# Designing a minibinder against phosphoribosylaminoimidazolesuccinocarboxamide synthase

The target is phosphoribosylaminoimidazolesuccinocarboxamide synthase from Gammaproteobacteria.

Target sequence: TEVLVKKLKTIPVECVVRNYAAGSLCRRLGVEEGKELTPPTFELFFKDDALGDPMVNESQAIALGWATAEQLAKMKELTYQVNDVLKALFEAGNMLLVDF

Starting binder: RRTRVNFPDGSFLDYDADRAVARLHVNGRVIIMRVDANGTLRIYDRADDQSDADARLIFEYAGSGQVTVVIPLDENGDDTMTITIRRRPRPNQ

Structure prediction before any mutation:
Amino acid sequence: TEVLVKKLKTIPVECVVRNYAAGSLCRRLGVEEGKELTPPTFELFFKDDALGDPMVNESQAIALGWATAEQLAKMKELTYQVNDVLKALFEAGNMLLVDF
Amino acid sequence: RRTRVNFPDGSFLDYDADRAVARLHVNGRVIIMRVDANGTLRIYDRADDQSDADARLIFEYAGSGQVTVVIPLDENGDDTMTITIRRRPRPNQ
């Protein structure tokens, strides 16, 4: 996911797609680890080590000038497309893509 | 069947479902993710101008349970892709 965020050069935002609940999502929302997420979640984080890469929403990223609405819509579209590809690849080996 | 996802910077992901292989073309490199008939995931790294036969194996997973892999996408590892996968549990286990 880092390469996709960095390749948008003016966007200091990282995205995460989750097909199953894991990691910080479980802690933030009290969701049981391993719960299937249908549809998959799309999360944004501000890349700033000093701030600990805090989660942000799409309107915040737009309002703060980090990305346009069009850029975020395209990033979400492409990220979900990648998710579909990787899910299919891993399914061929009886594996589940949890997140990326 | 073949799928391609094109990114704005010119990088792309190419997926061949029949062969169970995906290739991510980024930063002049190709990251090859292949799943074999036994369910083993292998990830390789090569330069754009090399053949797949010359690709370097960087990760292999044939086990059970959950694994998180950090895939370096450039020579310095400044650009990475992180993937979490797990083996599908058997029903009623």

All structures and effects described here come from computation, and none was measured in an experiment.

## Q66L and D78T

Q: What do the loop swaps Q66L and D78T do to the starting binder?

A: Predicted affinity stays about level. The binder's Gln66 only grazes target Glu33 and Val98, whereas Leu66 rests against Val98. Binder position 78 has no lasting contact as Asp or Thr. The added nonpolar contact brings no clear benefit, and the starting design remains the current lead.

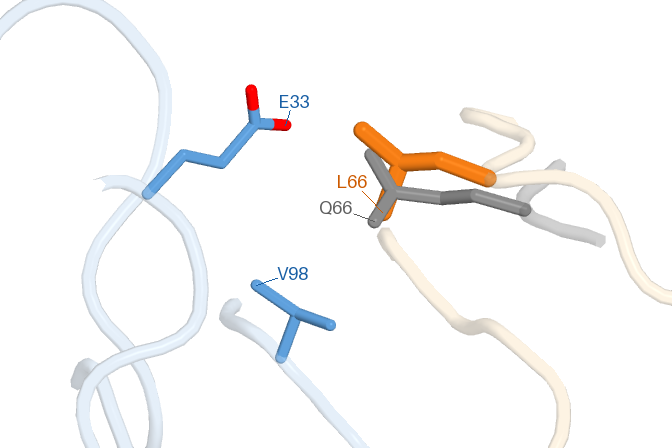
Q66L beside target Glu33 and Val98, with the old side chain in gray, the new one in orange and target residues in blue. In every panel, a dashed line is a polar contact in that particular model; a bond that most other predictions lack is treated as absent in the text.

## Y15H

Q: How does Y15H, in the binder's second strand, fare?

A: It is predicted to be harmless but no improvement, and is set aside. Both Tyr15 and His15 lie against Val85, Ala88 and Leu89 on a target helix, so the smaller ring seems sufficient for this patch.

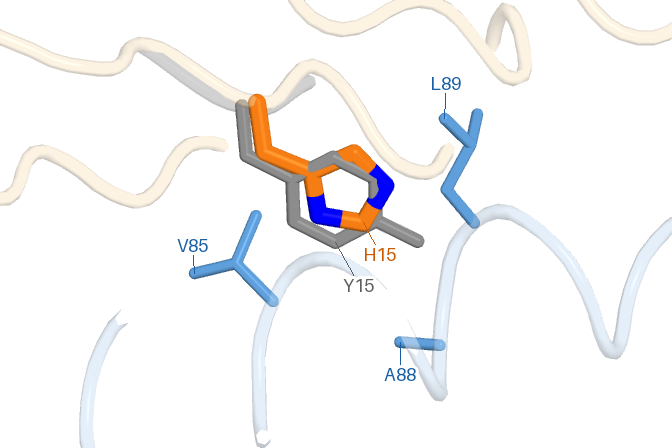
Y15H with target Val85, Ala88 and Leu89.

## A20P and Q50E

Q: What happens with A20P in the third strand and Q50E in a loop?

A: The variant ranks about the same, so neither swap is kept. Binder Ala20 skims target Leu89 and Ala92, and Pro20 sits more firmly on Leu89. Binder residue 50 forms no persistent contact with or without a charge.

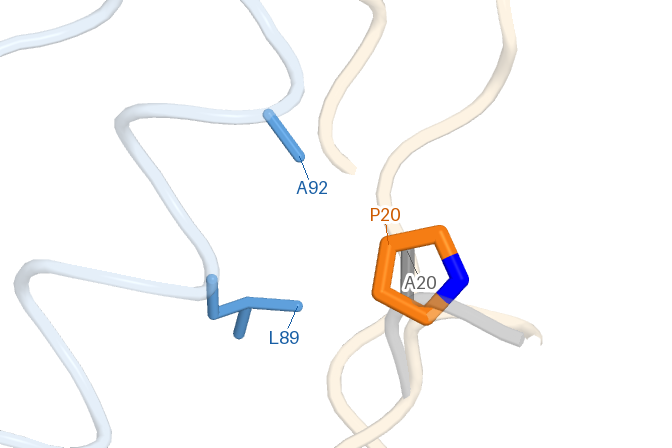
A20P near target Leu89 and Ala92.

## D79A

Q: Does the loop swap D79A make a difference?

A: Little change in affinity is expected, and the current lead stays. Binder Asp79 brushes target Glu2 and Lys6, while Ala79 settles against Lys6. Elsewhere, binder Arg88 loses a hydrogen bond to target Asn94. These shifts may be minor or may offset each other.

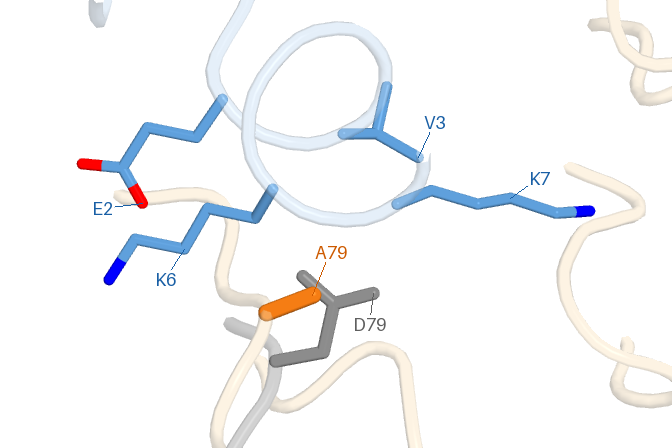
D79A with target Glu2, Val3, Lys6 and Lys7.

## A22K, M81A and R88Q

Q: What is the effect of combining A22K, M81A and R88Q?

A: Predicted affinity falls sharply, and the variant is dropped. In the current lead, binder Ala22 lies at the edge of target Leu89, Met81 has no stable contact, and Arg88 hydrogen-bonds to target Asn94 and leans on Leu96. The variant cannot be placed reliably on the target, so there are no new contacts to show which swap is responsible.

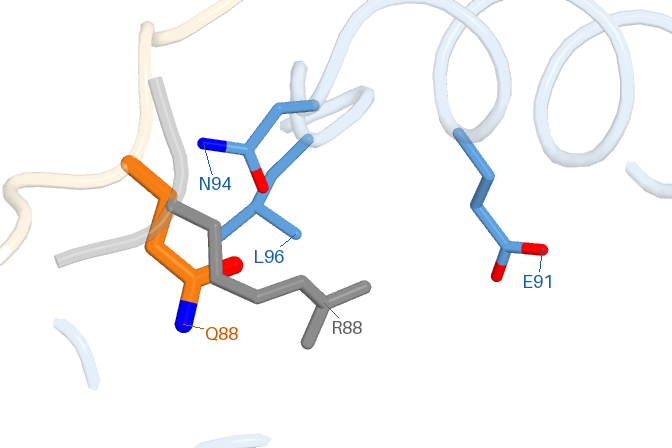
R88Q with target Glu91, Asn94 and Leu96.

## Q66N

Q: What does shortening a binder loop side chain with Q66N do?

A: The ranking hardly moves, and the swap is not kept. Asn66 gives up the faint contact that Gln66 has with target Glu33 and Val98, which suggests that this contact contributes little.

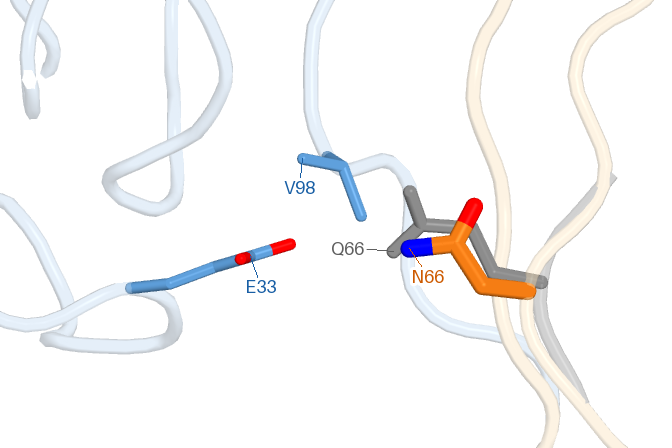
Q66N near target Glu33 and Val98.

## N27D, T82H and R88Q

Q: How does R88Q do alongside N27D and T82H?

A: Together they are predicted to be harmless, with no gain to carry forward. Binder position 27 stays off the interface, and His82, like Thr82, only skims target Asp99 and Phe100. Binder Gln88 retains the backbone pairing with target Asn94 and the contact with Leu96. Since Gln88 is tolerated here, the earlier sharp fall more likely involves A22K, M81A or their combination.

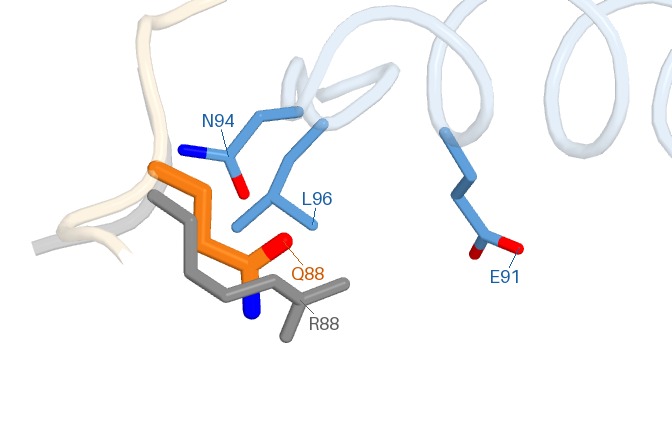
R88Q alongside target Glu91, Asn94 and Leu96.

## I83L and T84R

Q: What comes of I83L and T84R, neighbours in the eighth strand?

A: Predicted affinity rises, and this variant becomes the current lead. Binder Ile83 touches target Phe90, and Leu83 reaches Phe100 as well. Binder Arg84 preserves the backbone hydrogen bonds to target Val98 and Asp99, replaces threonine's hydrogen bond to Asp99 with a salt bridge, and adds contact with target Ala22.

Arg84 also approaches the like-charged target Arg18, apparently at a bearable cost. Both wider hydrophobic contact and charge pairing could help, but this variant cannot separate them.

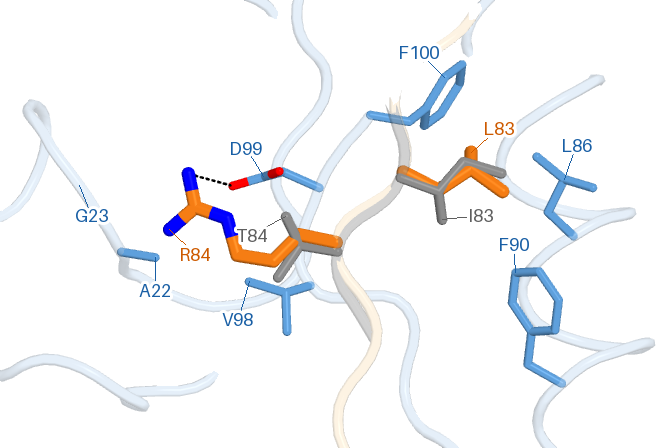
T84R and I83L with target Ala22, Phe90, Val98, Asp99 and Phe100.

## V35Y

Q: What does V35Y, in the fourth strand, do to the current lead?

A: Expected affinity is essentially unchanged, so valine stays. Binder Val35 touches target Leu89 and Met95. Tyr35 also covers Gly93, lies against Ala92 and hydrogen-bonds to the Leu89 backbone. However, binder Met33 shifts from target Leu86 to Leu89, and binder Thr3 leaves target Val85. The large ring may rearrange the packing more than it improves it.

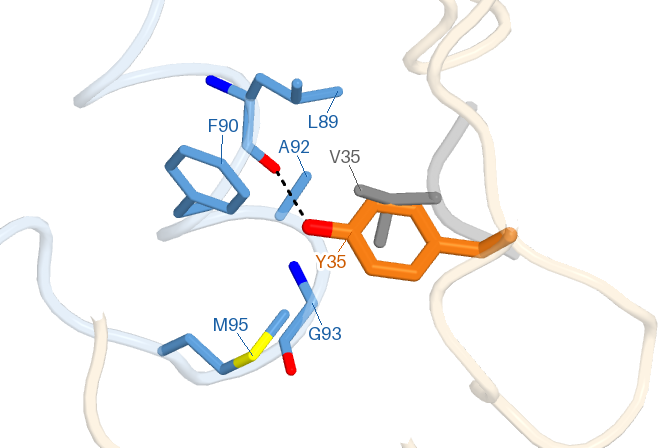
V35Y with target Leu89, Phe90, Ala92, Gly93 and Met95.

## N6A and R84F

Q: How do N6A, in the first strand, and R84F compare with the current lead?

A: The pair is expected to reduce affinity and is discarded. Binder residue 6 only grazes target Leu78 in either form. Binder Phe84 keeps the backbone pairing and the contacts with target Ala22, Val98 and Asp99, but cannot form the salt bridge.

Losing that bridge is the likeliest cause, even though the repulsion from target Arg18 goes too. N6A is not tested alone, though, and binder Thr3 also slips off target Val85.

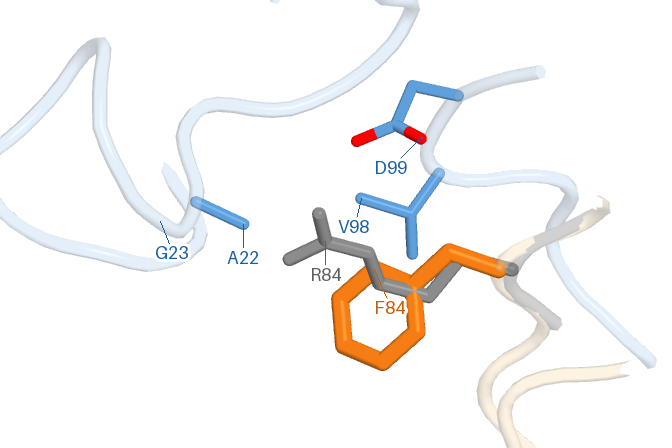
R84F with target Ala22, Gly23, Val98 and Asp99.

## V5I

Q: What does the extra methylene of V5I do in the first strand?

A: This variant ranks level with the current lead and is not adopted. Binder Ile5 extends from target Gln81 to Val82, while binder Thr3 loses target Val85, perhaps an even trade along the helix.

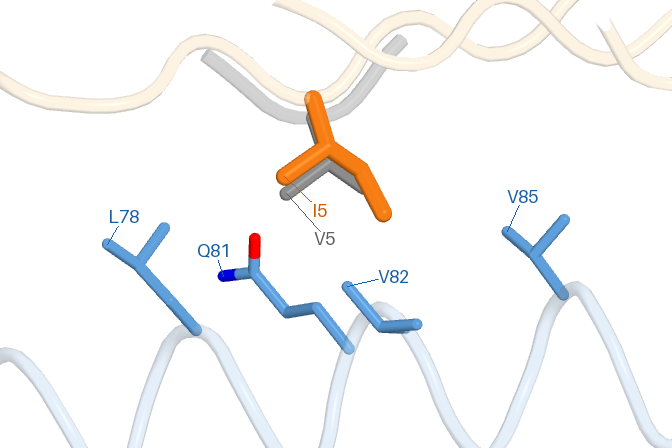
V5I with target Leu78, Gln81, Val82 and Val85.

## L83F

Q: What happens when L83F puts a ring in the eighth strand?

A: The swap is predicted to be harmless without helping, so leucine remains. Binder Phe83 adds target Leu97 to the contacts with Phe90 and Phe100, and binder Thr3 again parts from target Val85. This hydrophobic site seems to accept more bulk without rewarding it.

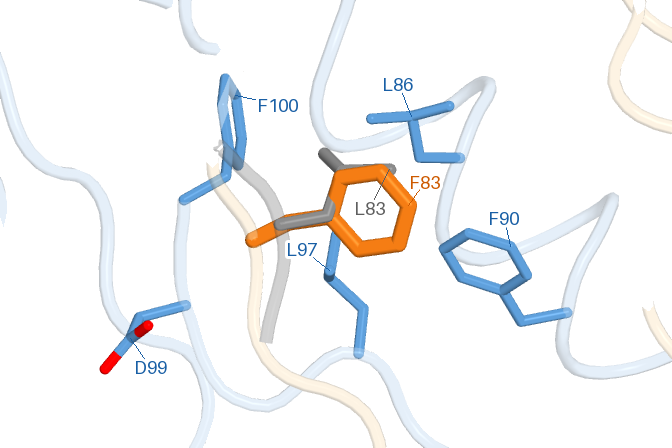
L83F among target Leu86, Phe90, Leu97, Asp99 and Phe100.

## M81R

Q: How does M81R, earlier in the same strand, fare?

A: It is expected to enhance affinity and joins the current lead. Binder Met81 has no lasting partner. Arg81 forms a salt bridge with target Glu14, hydrogen-bonds to the backbone of Cys15 and lies against Phe100. Arginine's long stem and positive tip plausibly suit this mix of an aromatic ring and polar groups. Elsewhere, binder Leu83 gains target Leu97, and binder Arg88 pairs with target Glu91.

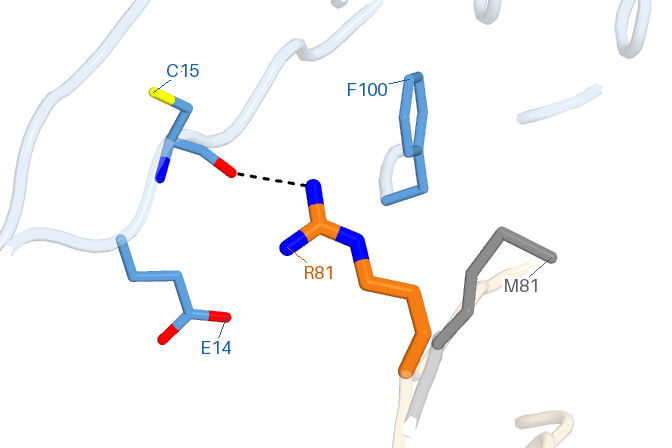
M81R with target Glu14, Cys15 and Phe100.

## Y15H, V35I and Q66L

Q: What results from making Y15H, V35I and Q66L together?

A: The variant ranks better and takes over as the current lead. Binder His15 keeps tyrosine's helix contacts, and Leu66 again rests on target Val98. Binder Ile35 holds target Leu89 and Met95 while trading Ala92 for Phe90 and Gly93. The binder's Ala22 and Met33 gain target Leu89, although its Arg88 loses the bridge to Glu91.

Y15H and Q66L appeared earlier without benefit, which makes a snugger fit by Ile35 a tempting explanation. V35I is never isolated, however, so the credit belongs to the set.

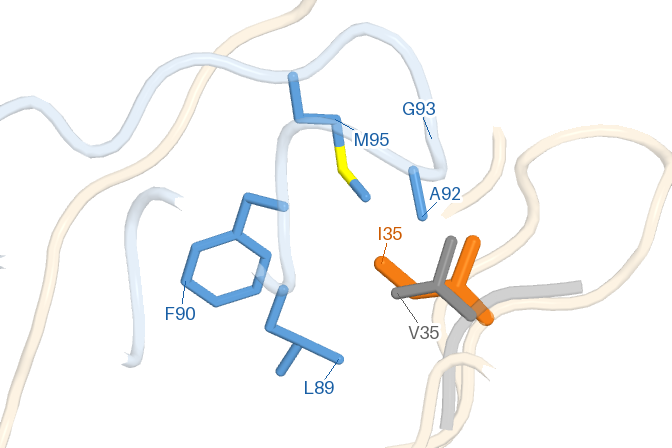
V35I with target Leu89, Phe90, Ala92, Gly93 and Met95.

## L83P

Q: What does L83P do in the eighth strand?

A: It is predicted to be very harmful and is rejected. Binder Leu83 nestles against target Phe90, Leu97 and Phe100, but with Pro83 no dependable bound arrangement emerges. Proline lacks a backbone NH and restricts the chain's shape, so it probably distorts the strand that pairs with the target, besides removing leucine's reach.

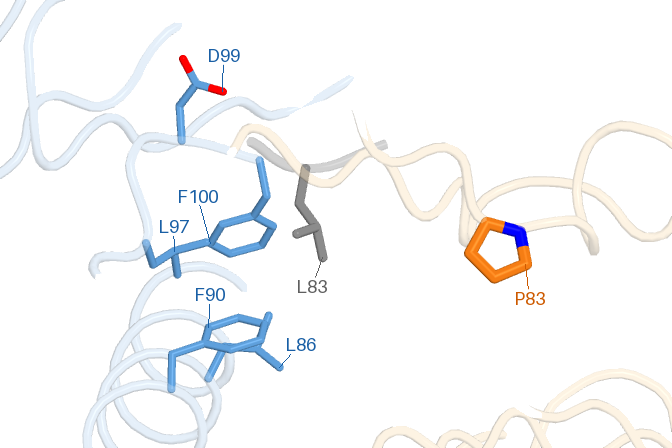
L83P, laid onto the earlier design's pose, with target Leu86, Phe90, Leu97, Asp99 and Phe100.

## P8V, L13Y and H15W

Q: What is the effect of P8V in a loop, with L13Y and H15W in the second strand?

A: The variant ranks far worse, and the current lead stands. Binder Val8 loses proline's contact with target Leu78. Binder Tyr13 keeps target Val82 but loses Val85, while Trp15 touches the same residues as His15. Binder Ala22 also leaves target Leu89, and binder Leu83 leaves Leu97. Larger rings side by side may hold the sheet away from the helix, though no single swap can be blamed.

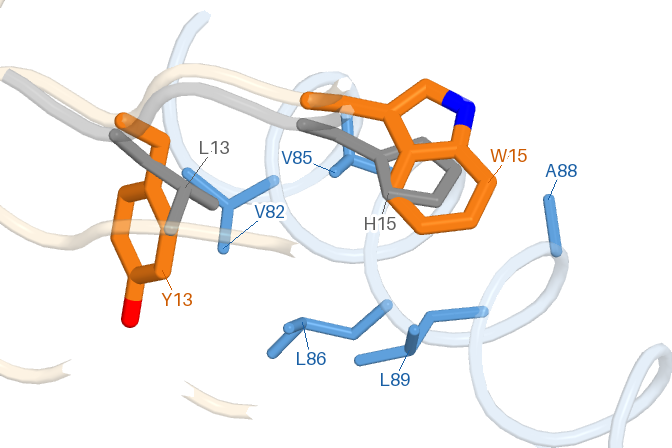
H15W and L13Y with target Val82, Val85, Leu86, Ala88 and Leu89.

## V21E

Q: Does adding a charge to the third strand with V21E matter?

A: Predicted affinity holds steady, and the swap is left out. Binder residue 21 only skirts target Leu89 as Val or Glu, so the charge probably avoids burial.

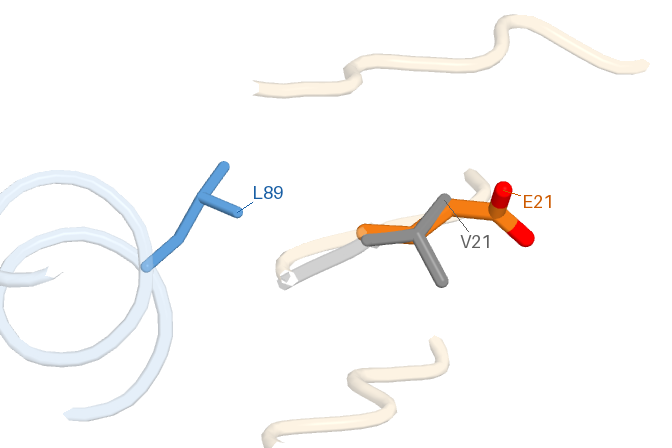
V21E near target Leu89.

## The resulting design

The best design carries Y15H, V35I, Q66L, M81R, I83L and T84R. It ranks far better than the starting binder, and its interface is predicted with confidence.

Final sequence: RRTRVNFPDGSFLDHDADRAVARLHVNGRVIIMRIDANGTLRIYDRADDQSDADARLIFEYAGSGLVTVVIPLDENGDDTRTLRIRRRPRPNQ

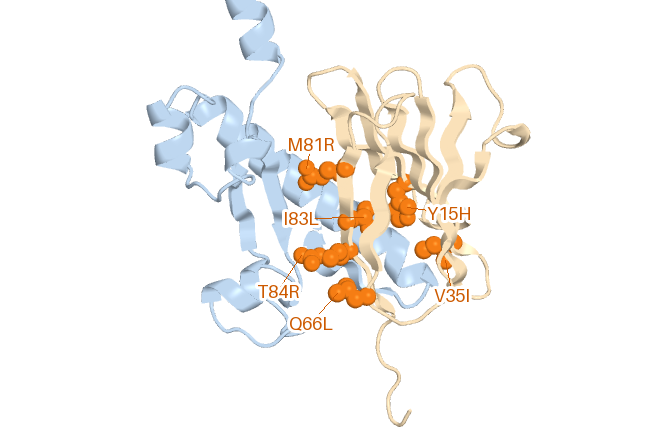
The whole final complex, with the target in pale blue, the binder in pale orange and side chains that differ from the start as orange spheres.

## What this target wants from a binder

The predictions favor an intact eighth strand and following loop, with binder positions 84, 86 and 88 pairing backbone to backbone with target Asp99, Val98, Leu96 and Asn94. They favor arginine at binder position 81, facing target Glu14, and probably at 84, facing Asp99. Position 83 suits leucine or phenylalanine, which sits with binder Ile85 against target Phe90 and Leu97.

Along the target helix and adjoining Met95, the preferred models use mostly nonpolar side chains of moderate size: the binder's Val5, Phe7, Pro8, Leu13, Met33, Ile35 and Leu41, together with Tyr61 and histidine or tyrosine at 15. Binder positions 21, 27, 50 and 78 appear tolerant.

The predictions argue against proline at binder position 83 and against the combinations N6A with R84F, P8V with L13Y and H15W, and A22K with M81A and R88Q. Extra contacts alone often leave predicted affinity where it was.